User: How does this starting minibinder sit on its target, an anti-sigma factor antagonist from Amycolatopsis?

Target: MSPTLPVPSRSAPLTARRTEYRPGLLVLTFAGEIDALTLPILKRELAASPPGTTVVDLSHVAFLGLAGARTLAAAAELAGQEGGRLVVVASSRTLARLFRITGLAEVVPMFASLSDALRELLASGAAAC

Starting binder: SSRVLEFIKDYLESIKERLERAIREYEEEKESGDSEERRRDFNYRIERIFAELYEDIYLYLFD

Predicted complex (target, then binder):
């Protein structure tokens, strides 16, 4: 088989963008679908996050599987142990439903928009560390 | 029992939405490339959706 046949150009890759909003406050934006195929990308980007507060923006994520949700919960726990925190932005009813049934909503602060998350974090002084 | 049924119903709704999106995008892209490559990509996408369904149901029931 030629290499071009197994290249799924439209099969929902996961991409990530990093934006340091200010020292100690990282916005990590994902786009695509988070499932078993793309889970390594999610894990790699979360592991590369510096100490401090990380906002995981899932506004452009169309699907989140159970392993992905559990990975986000574990990353949030680790961030807390290191004196930081991880919060999630999930703007769609589909993602909100997945957060509820996976239990992620009970362990990770969740916001409907990036602006809401930033407003809360800046008001709380979490970014001042 | 009723928690399991709620999970199954909510998760299946997510899978339905995922399938509907895949179908819609396949139909919208029909003029964008090689028809065999498009069909293989679509088939792979469908296989991936069902593989994830199976894995997530397993993780929920036996985690």
């Amino acid at each position: 088989m030629s290499p071009t046949l197994p290249v799924p150009s439209r099969s929902a890759p996961l991409t990530a963008r990093r934006t340091e909003y200010r020292p100690g406050l990282l916005v990590l934006t994902f786009a695509g679908e988070i499932d078993a195929l793309t889970l390594p990308i999610l894990k790699r980007e979360l592991a590369a996050s510096p100490p401090g507060t990380t906002v995981v923006d899932l506004s452009h994520v169309a699907f989140l599987g159970l392993a992905g949700a559990r990975t986000l919960a574990a990353a949030a726990e680790l961030a807390g142990q290191e004196g930081g925190r991880l919060v999630v932005v999930a703007s769609s009813r589909t993602l909100a439903r997945l957060f509820r049934i996976t239990g992620l909503a009970e362990v990770v602060p969740m916001f409907a928009s990036l602006s809401d998350a930033l407003r809360e974090l800046l008001a709380s002084g979490a970014a001042a560390c | 029992s009723s928690r399991v049924l709620e999970f199954i119903k909510d998760y299946l709704e997510s899978i339905k939405e995922r399938l509907e999106r895949a179908i819609r995008e396949y139909e919208e892209e029909k003029e964008s490339g090689d028809s065999e490559e498009r069909r293989r990509d679509f088939n792979y996408r469908i296989e991936r959706i069902f593989a994830e369904l199976y894995e997530d149901i397993y993780l929920y029931l036996f985690d």

Model: The binder's first helix lays F7, Y11 and I15 against a hydrophobic patch of target F63, L98 and I101, while R18 and R21 face the acidic pair of target E33 and D35. On the second helix, R48 pairs with target D35, and E52 and D56 hydrogen-bond to the target's backbone. Every structure and binding effect here is computed, not measured.

User: What about binder S to D at position 14 and R to F at 45?

Model: S14 rests on target L98, and R45 grazes target R10 and E33. The variant comes out behind in the prediction. D14 meets target T94, F45 meets target E33, and Y11 loses target L98, whose nonpolar surroundings may disfavor an acid.

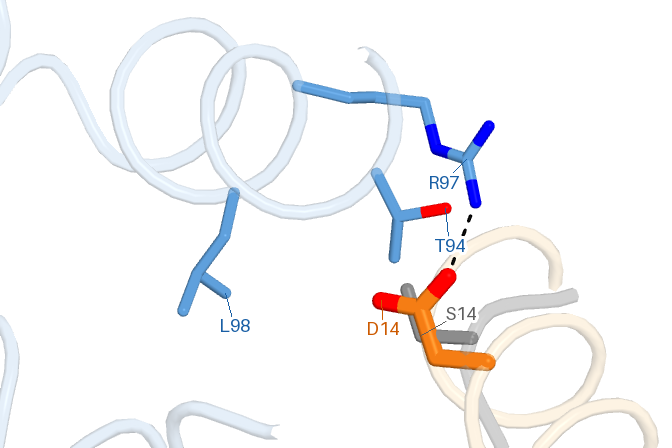
S to D at 14 is shown with the old side chain gray, the new orange, and target T94, R97 and L98 blue. In every panel, a dashed line is a polar contact in that particular model; some don't hold up in repeat predictions, and the text doesn't count them.

User: F to L at 7 and E to V at 17?

Model: F7 touches target I101, while E17 bonds with target T94 and R97. Binding is far less likely, by the model, and no reliable pose emerges. Losing either the ring or the polar bonds could be responsible.

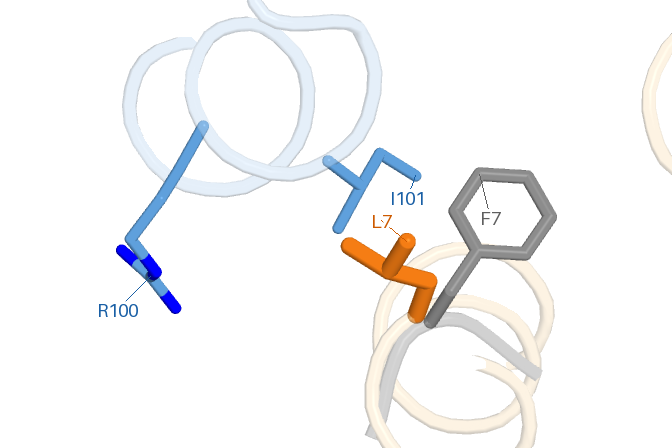
F to L at 7 appears beside target R100 and I101.

User: F to Y at 7 and E to Q at 13?

Model: F7 lies against target I101, and E13 brushes target R97. The pair is predicted to impair binding severely. Placement is uncertain, but a hydroxyl may suit this hydrophobic patch poorly.

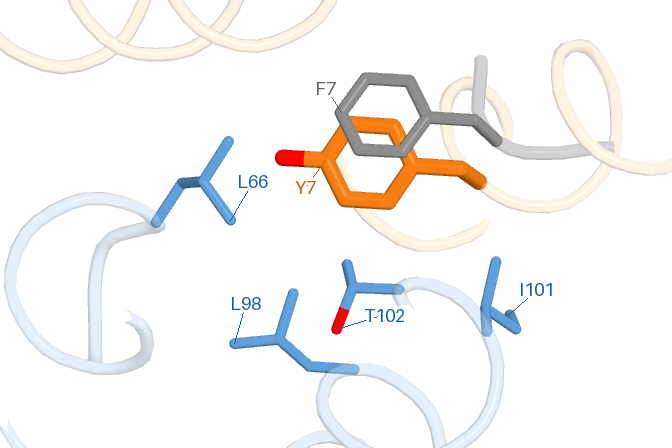
F to Y at 7 appears with target L66, I101 and T102.

User: D to E at 10 and Y to S at 11?

Model: D10 contacts target R97 and I101, and Y11 covers target F63 and L98. The modelled interface improves, making this the parent sequence. E10 forms a salt bridge with target R97, perhaps through its longer reach, while S11 has no lasting contact. Binder R3 and E6 now engage target I101, though I15 leaves target F63.

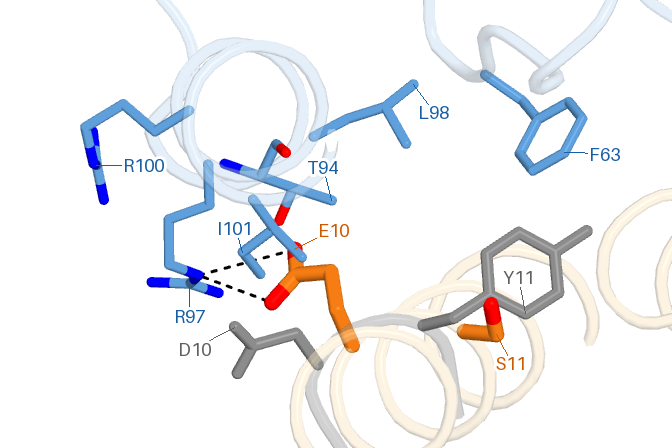
D to E at 10 and Y to S at 11 appear with target F63, R97 and L98.

User: E to H at 52 and Y to F at 60?

Model: E52 touches target D35 and F63 and bonds to the backbone of target A36. Y60 contacts target L66 and T102. This variant scores far below the parent sequence. H52 hydrogen-bonds to target D35, but contacts with target A36, F63 and T102 disappear, which probably outweighs that bond.

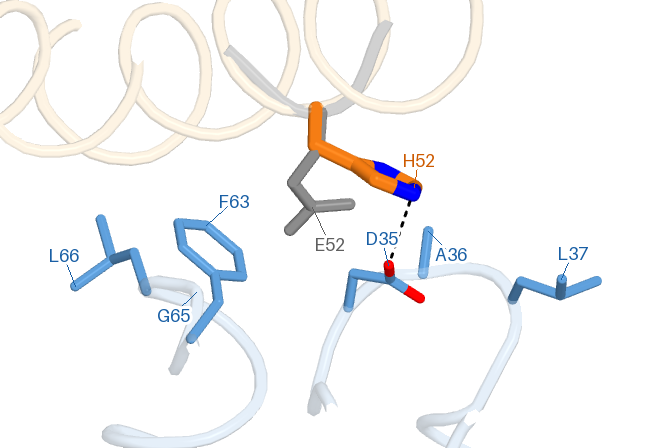
E to H at 52 appears with target D35, A36 and F63.

User: R to V at 3 and E to R at 37?

Model: R3 bonds to the backbone of target I101, and E37 pairs with target R10. The modelled interface deteriorates. V3 hardly reaches the target, and R37 puts positive charge near target R10. Either could hurt.

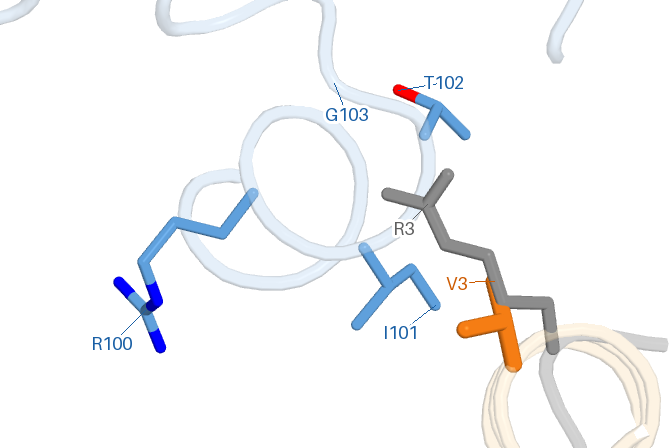
R to V at 3 appears beside target I101.

User: R to L at both 18 and 21?

Model: Both arginines pair with target E33, and R18 also engages target D35 and F63. The variant falls far behind in the prediction, without a dependable pose. Leucine cannot form salt bridges, which likely matters at this acidic patch.

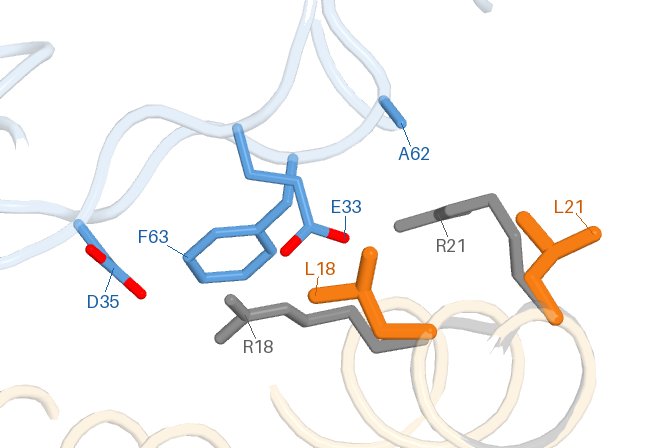
R to L at 18 and 21 is overlaid on the earlier pose, near target E33 and D35.

User: R to F at 45 and D to W at 63?

Model: R45 touches target S11, and D63 pairs with target R70. The model finds this variant much less likely to bind and cannot place it reliably. Aromatic rings may be poor replacements at these polar contacts.

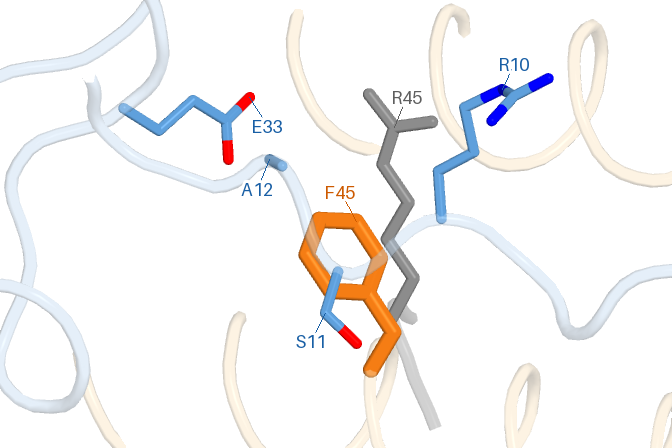
R to F at 45 appears with target R10, S11 and E33.

User: E to Q at 6 and E to K at 10?

Model: Both glutamates touch target I101, and E10 bridges to target R97. Predicted binding is greatly impaired. The pose is unresolved, though repulsion between K10 and target R97 is plausible.

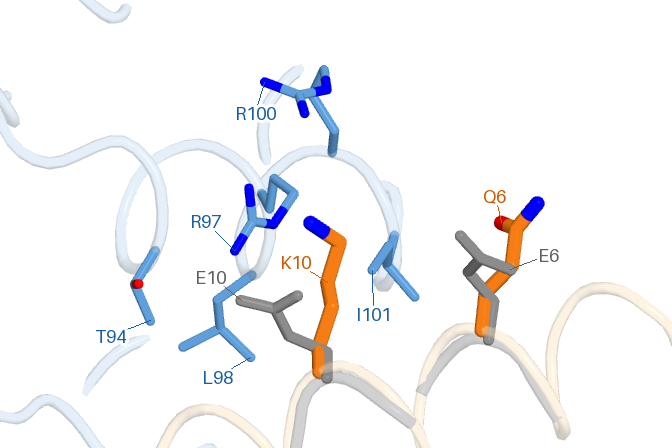
E to Q at 6 and E to K at 10 are overlaid on the earlier pose, near target R97 and I101.

User: R to K at 45 and E to M at 52?

Model: R45 meets target S11, while E52 holds the backbone of target A36. The variant scores far below the parent sequence, with no trustworthy placement. Methionine's inability to keep that hydrogen bond may contribute.

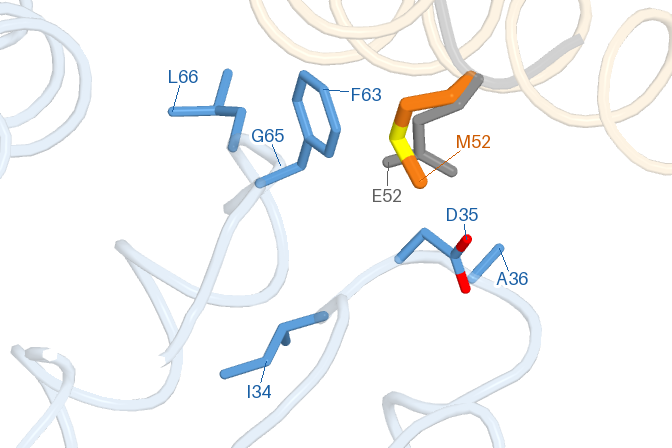
E to M at 52 appears with target D35, A36 and F63.

User: E to K at 6 and R to K at 21?

Model: E6 rests on target I101, and R21 pairs with target E33. The modelled interface deteriorates sharply. K6 keeps its contact, but K21 touches target A62 and loses the salt bridge, suggesting that charge alone cannot replace arginine's reach.

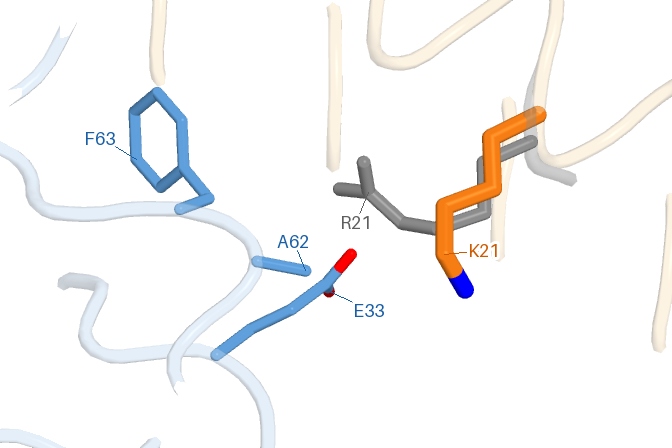
R to K at 21 appears with target E33 and A62.

User: E to L at 10 and S to E at 32?

Model: E10 contacts target R97 and I101, while S32 has no stable partner. These substitutions are predicted to improve binding, and both carry forward. L10 nestles among target T94, R97, L98 and I101, binder E13 takes over the salt bridge, and E32 stays unengaged. Broader hydrophobic packing is a plausible reason.

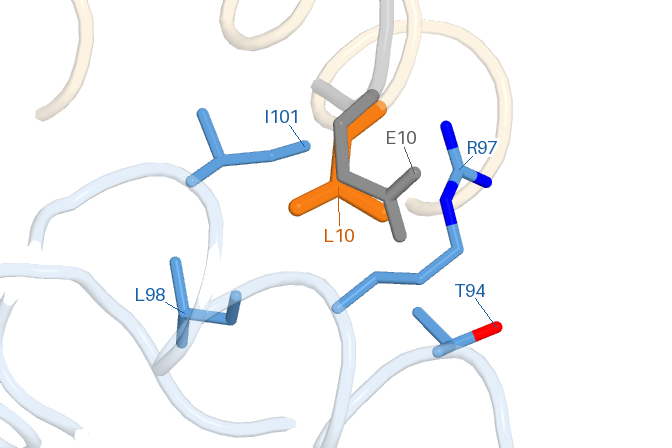
E to L at 10 appears with target T94, R97, L98 and I101.

User: R to F at 18 and L to Q at 59?

Model: R18 bridges target E33 and D35, and L59's backbone bonds to target R70. This comes out far behind in the prediction. F18 lies on target E33 and A62, Q59 only skims target R70, and R21 loses its bridge. New bridges from binder R45 and R48 to target E33 apparently cannot compensate.

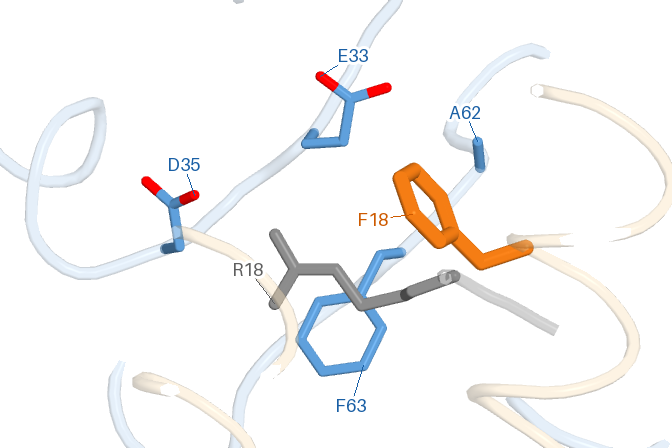
R to F at 18 appears with target E33, D35 and A62.

User: E to R at 37 and D to A at 56?

Model: E37 now just grazes target P6, whereas D56 sits on target G65 and L66, bonding to the latter's backbone. Binding becomes much less likely, by the model. R37 finds no steady partner and A56 scarcely reaches target L66, so the lost backbone bond is a likely cause.

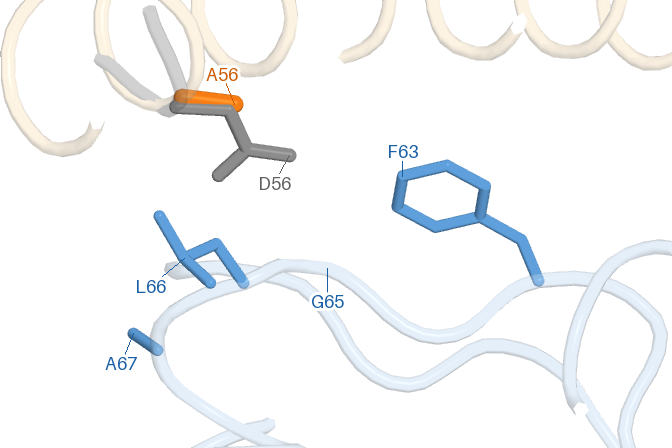
D to A at 56 appears beside target G65 and L66.

User: E to R at 13 and R to E at 48?

Model: E13 pairs with target R97, and R48 with target D35. The variant scores far below the parent sequence. Both bridges vanish, with R13 near target R97 and E48 retaining only target L37. The reversed charges probably mismatch both patches.

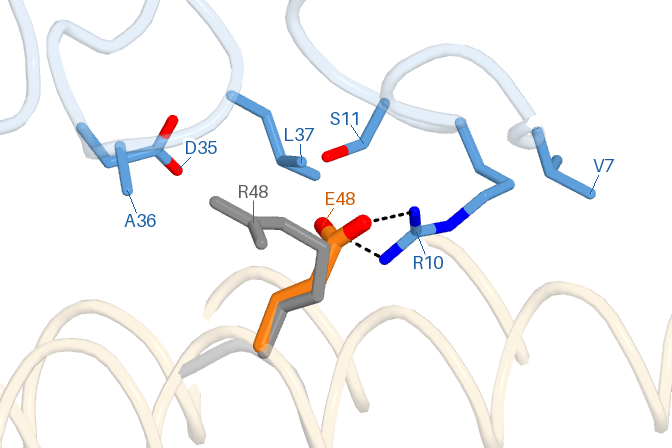
R to E at 48 appears with target D35 and L37.

User: E to L at 29 and E to Q at 52?

Model: E29 currently lacks a steady contact, and E52 bonds to target A36 while close to the similarly charged target D35. The variant comes out ahead in the prediction and becomes the parent sequence. L29 remains unengaged. Q52 keeps the packing and backbone bond, plausibly while relieving repulsion.

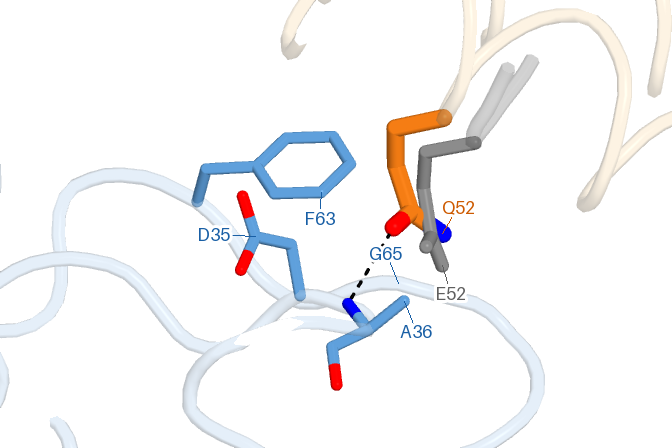
E to Q at 52 appears with target D35, A36 and F63.

User: L to D at 10 and Y to F at 60?

Model: L10 touches target T94, R97, L98 and I101, and Y60 touches target L66 and T102. The pair is predicted to impair binding. F60 keeps its contacts, while D10 bridges to target R97 but loses target T94 and L98, possibly a poor trade.

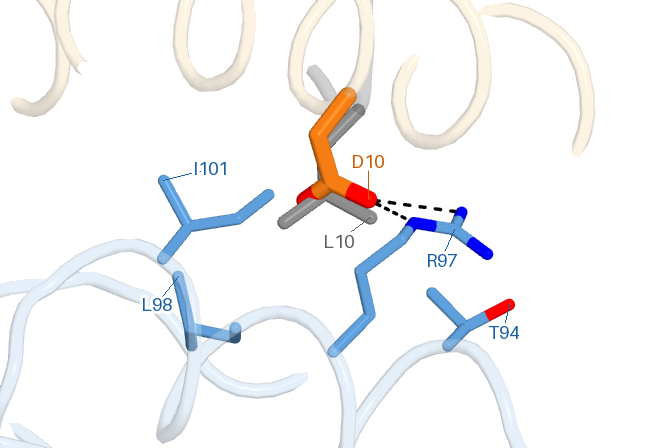
L to D at 10 appears with target R97 and L98.

User: L to D at 10 with E to Q at 55?

Model: L10 has those same neighbors, and E55 brushes target A36 and A67. The modelled interface deteriorates. D10 again trades packing for a salt bridge, Q55 skims target A36, and L59 loses target A67. The repetition suggests that packing matters more at 10.

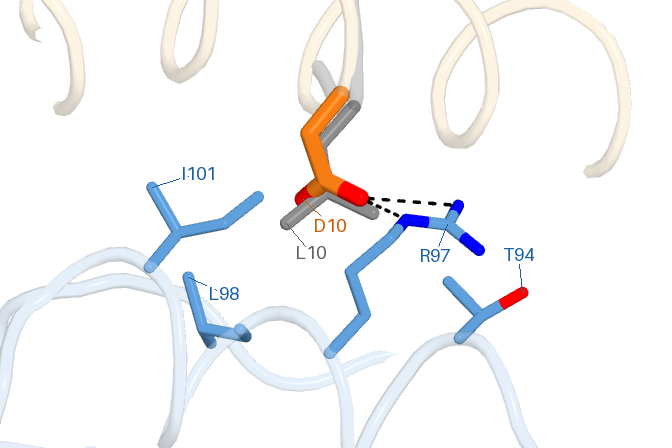
L to D at 10 appears with target T94, R97 and I101.

User: E to Q at 55 and D to N at 63?

Model: E55 lightly touches target A36 and A67, and D63 now only grazes target R70. The prediction is essentially level, so the parent sequence stays. Q55 and N63 skim target A36 and R70 respectively, probably too loosely for charge to matter.

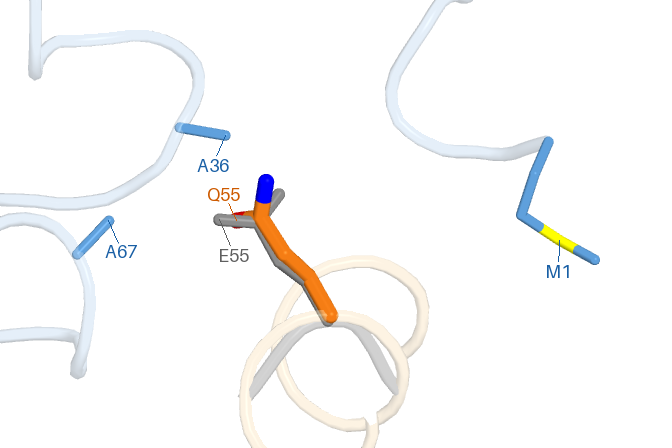
E to Q at 55 appears with target A36 and A67.

User: Which design is best overall, and what does this target want?

Model: The best carries L10, S11, L29, E32 and Q52. It scores far above the start, with a confidently predicted interface.

Final binder: SSRVLEFIKLSLESIKERLERAIREYEELKEEGDSEERRRDFNYRIERIFAQLYEDIYLYLFD

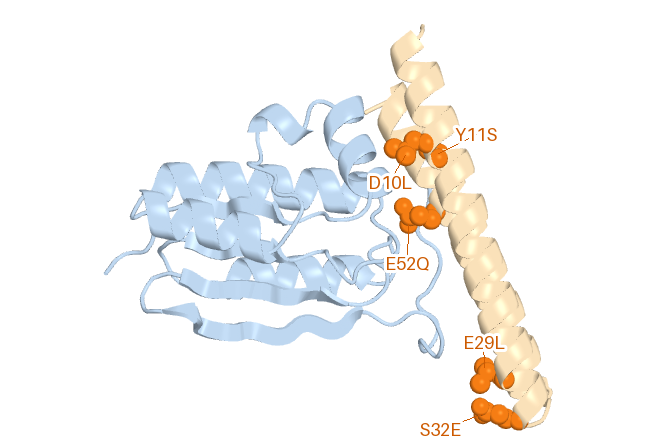
The final complex shows the target pale blue, the binder pale orange and the substituted side chains as orange spheres.

The predictions favor hydrophobic binder residues F7 and L10 against the patch around target L98 and I101, with Y60 on target L66 and T102. They favor arginines at 18, 21 and 48 facing target E33 and D35, and glutamate at 13 facing target R97. Binder R3, Q52 and D56 supply hydrogen bonds to the target's backbone, with a neutral amide preferred at 52.

Because the substitutions come in pairs, individual roles remain inferences. Still, the predictions argue against reversing the paired charges, replacing those arginines, giving up the backbone bonds or putting a charge at 10.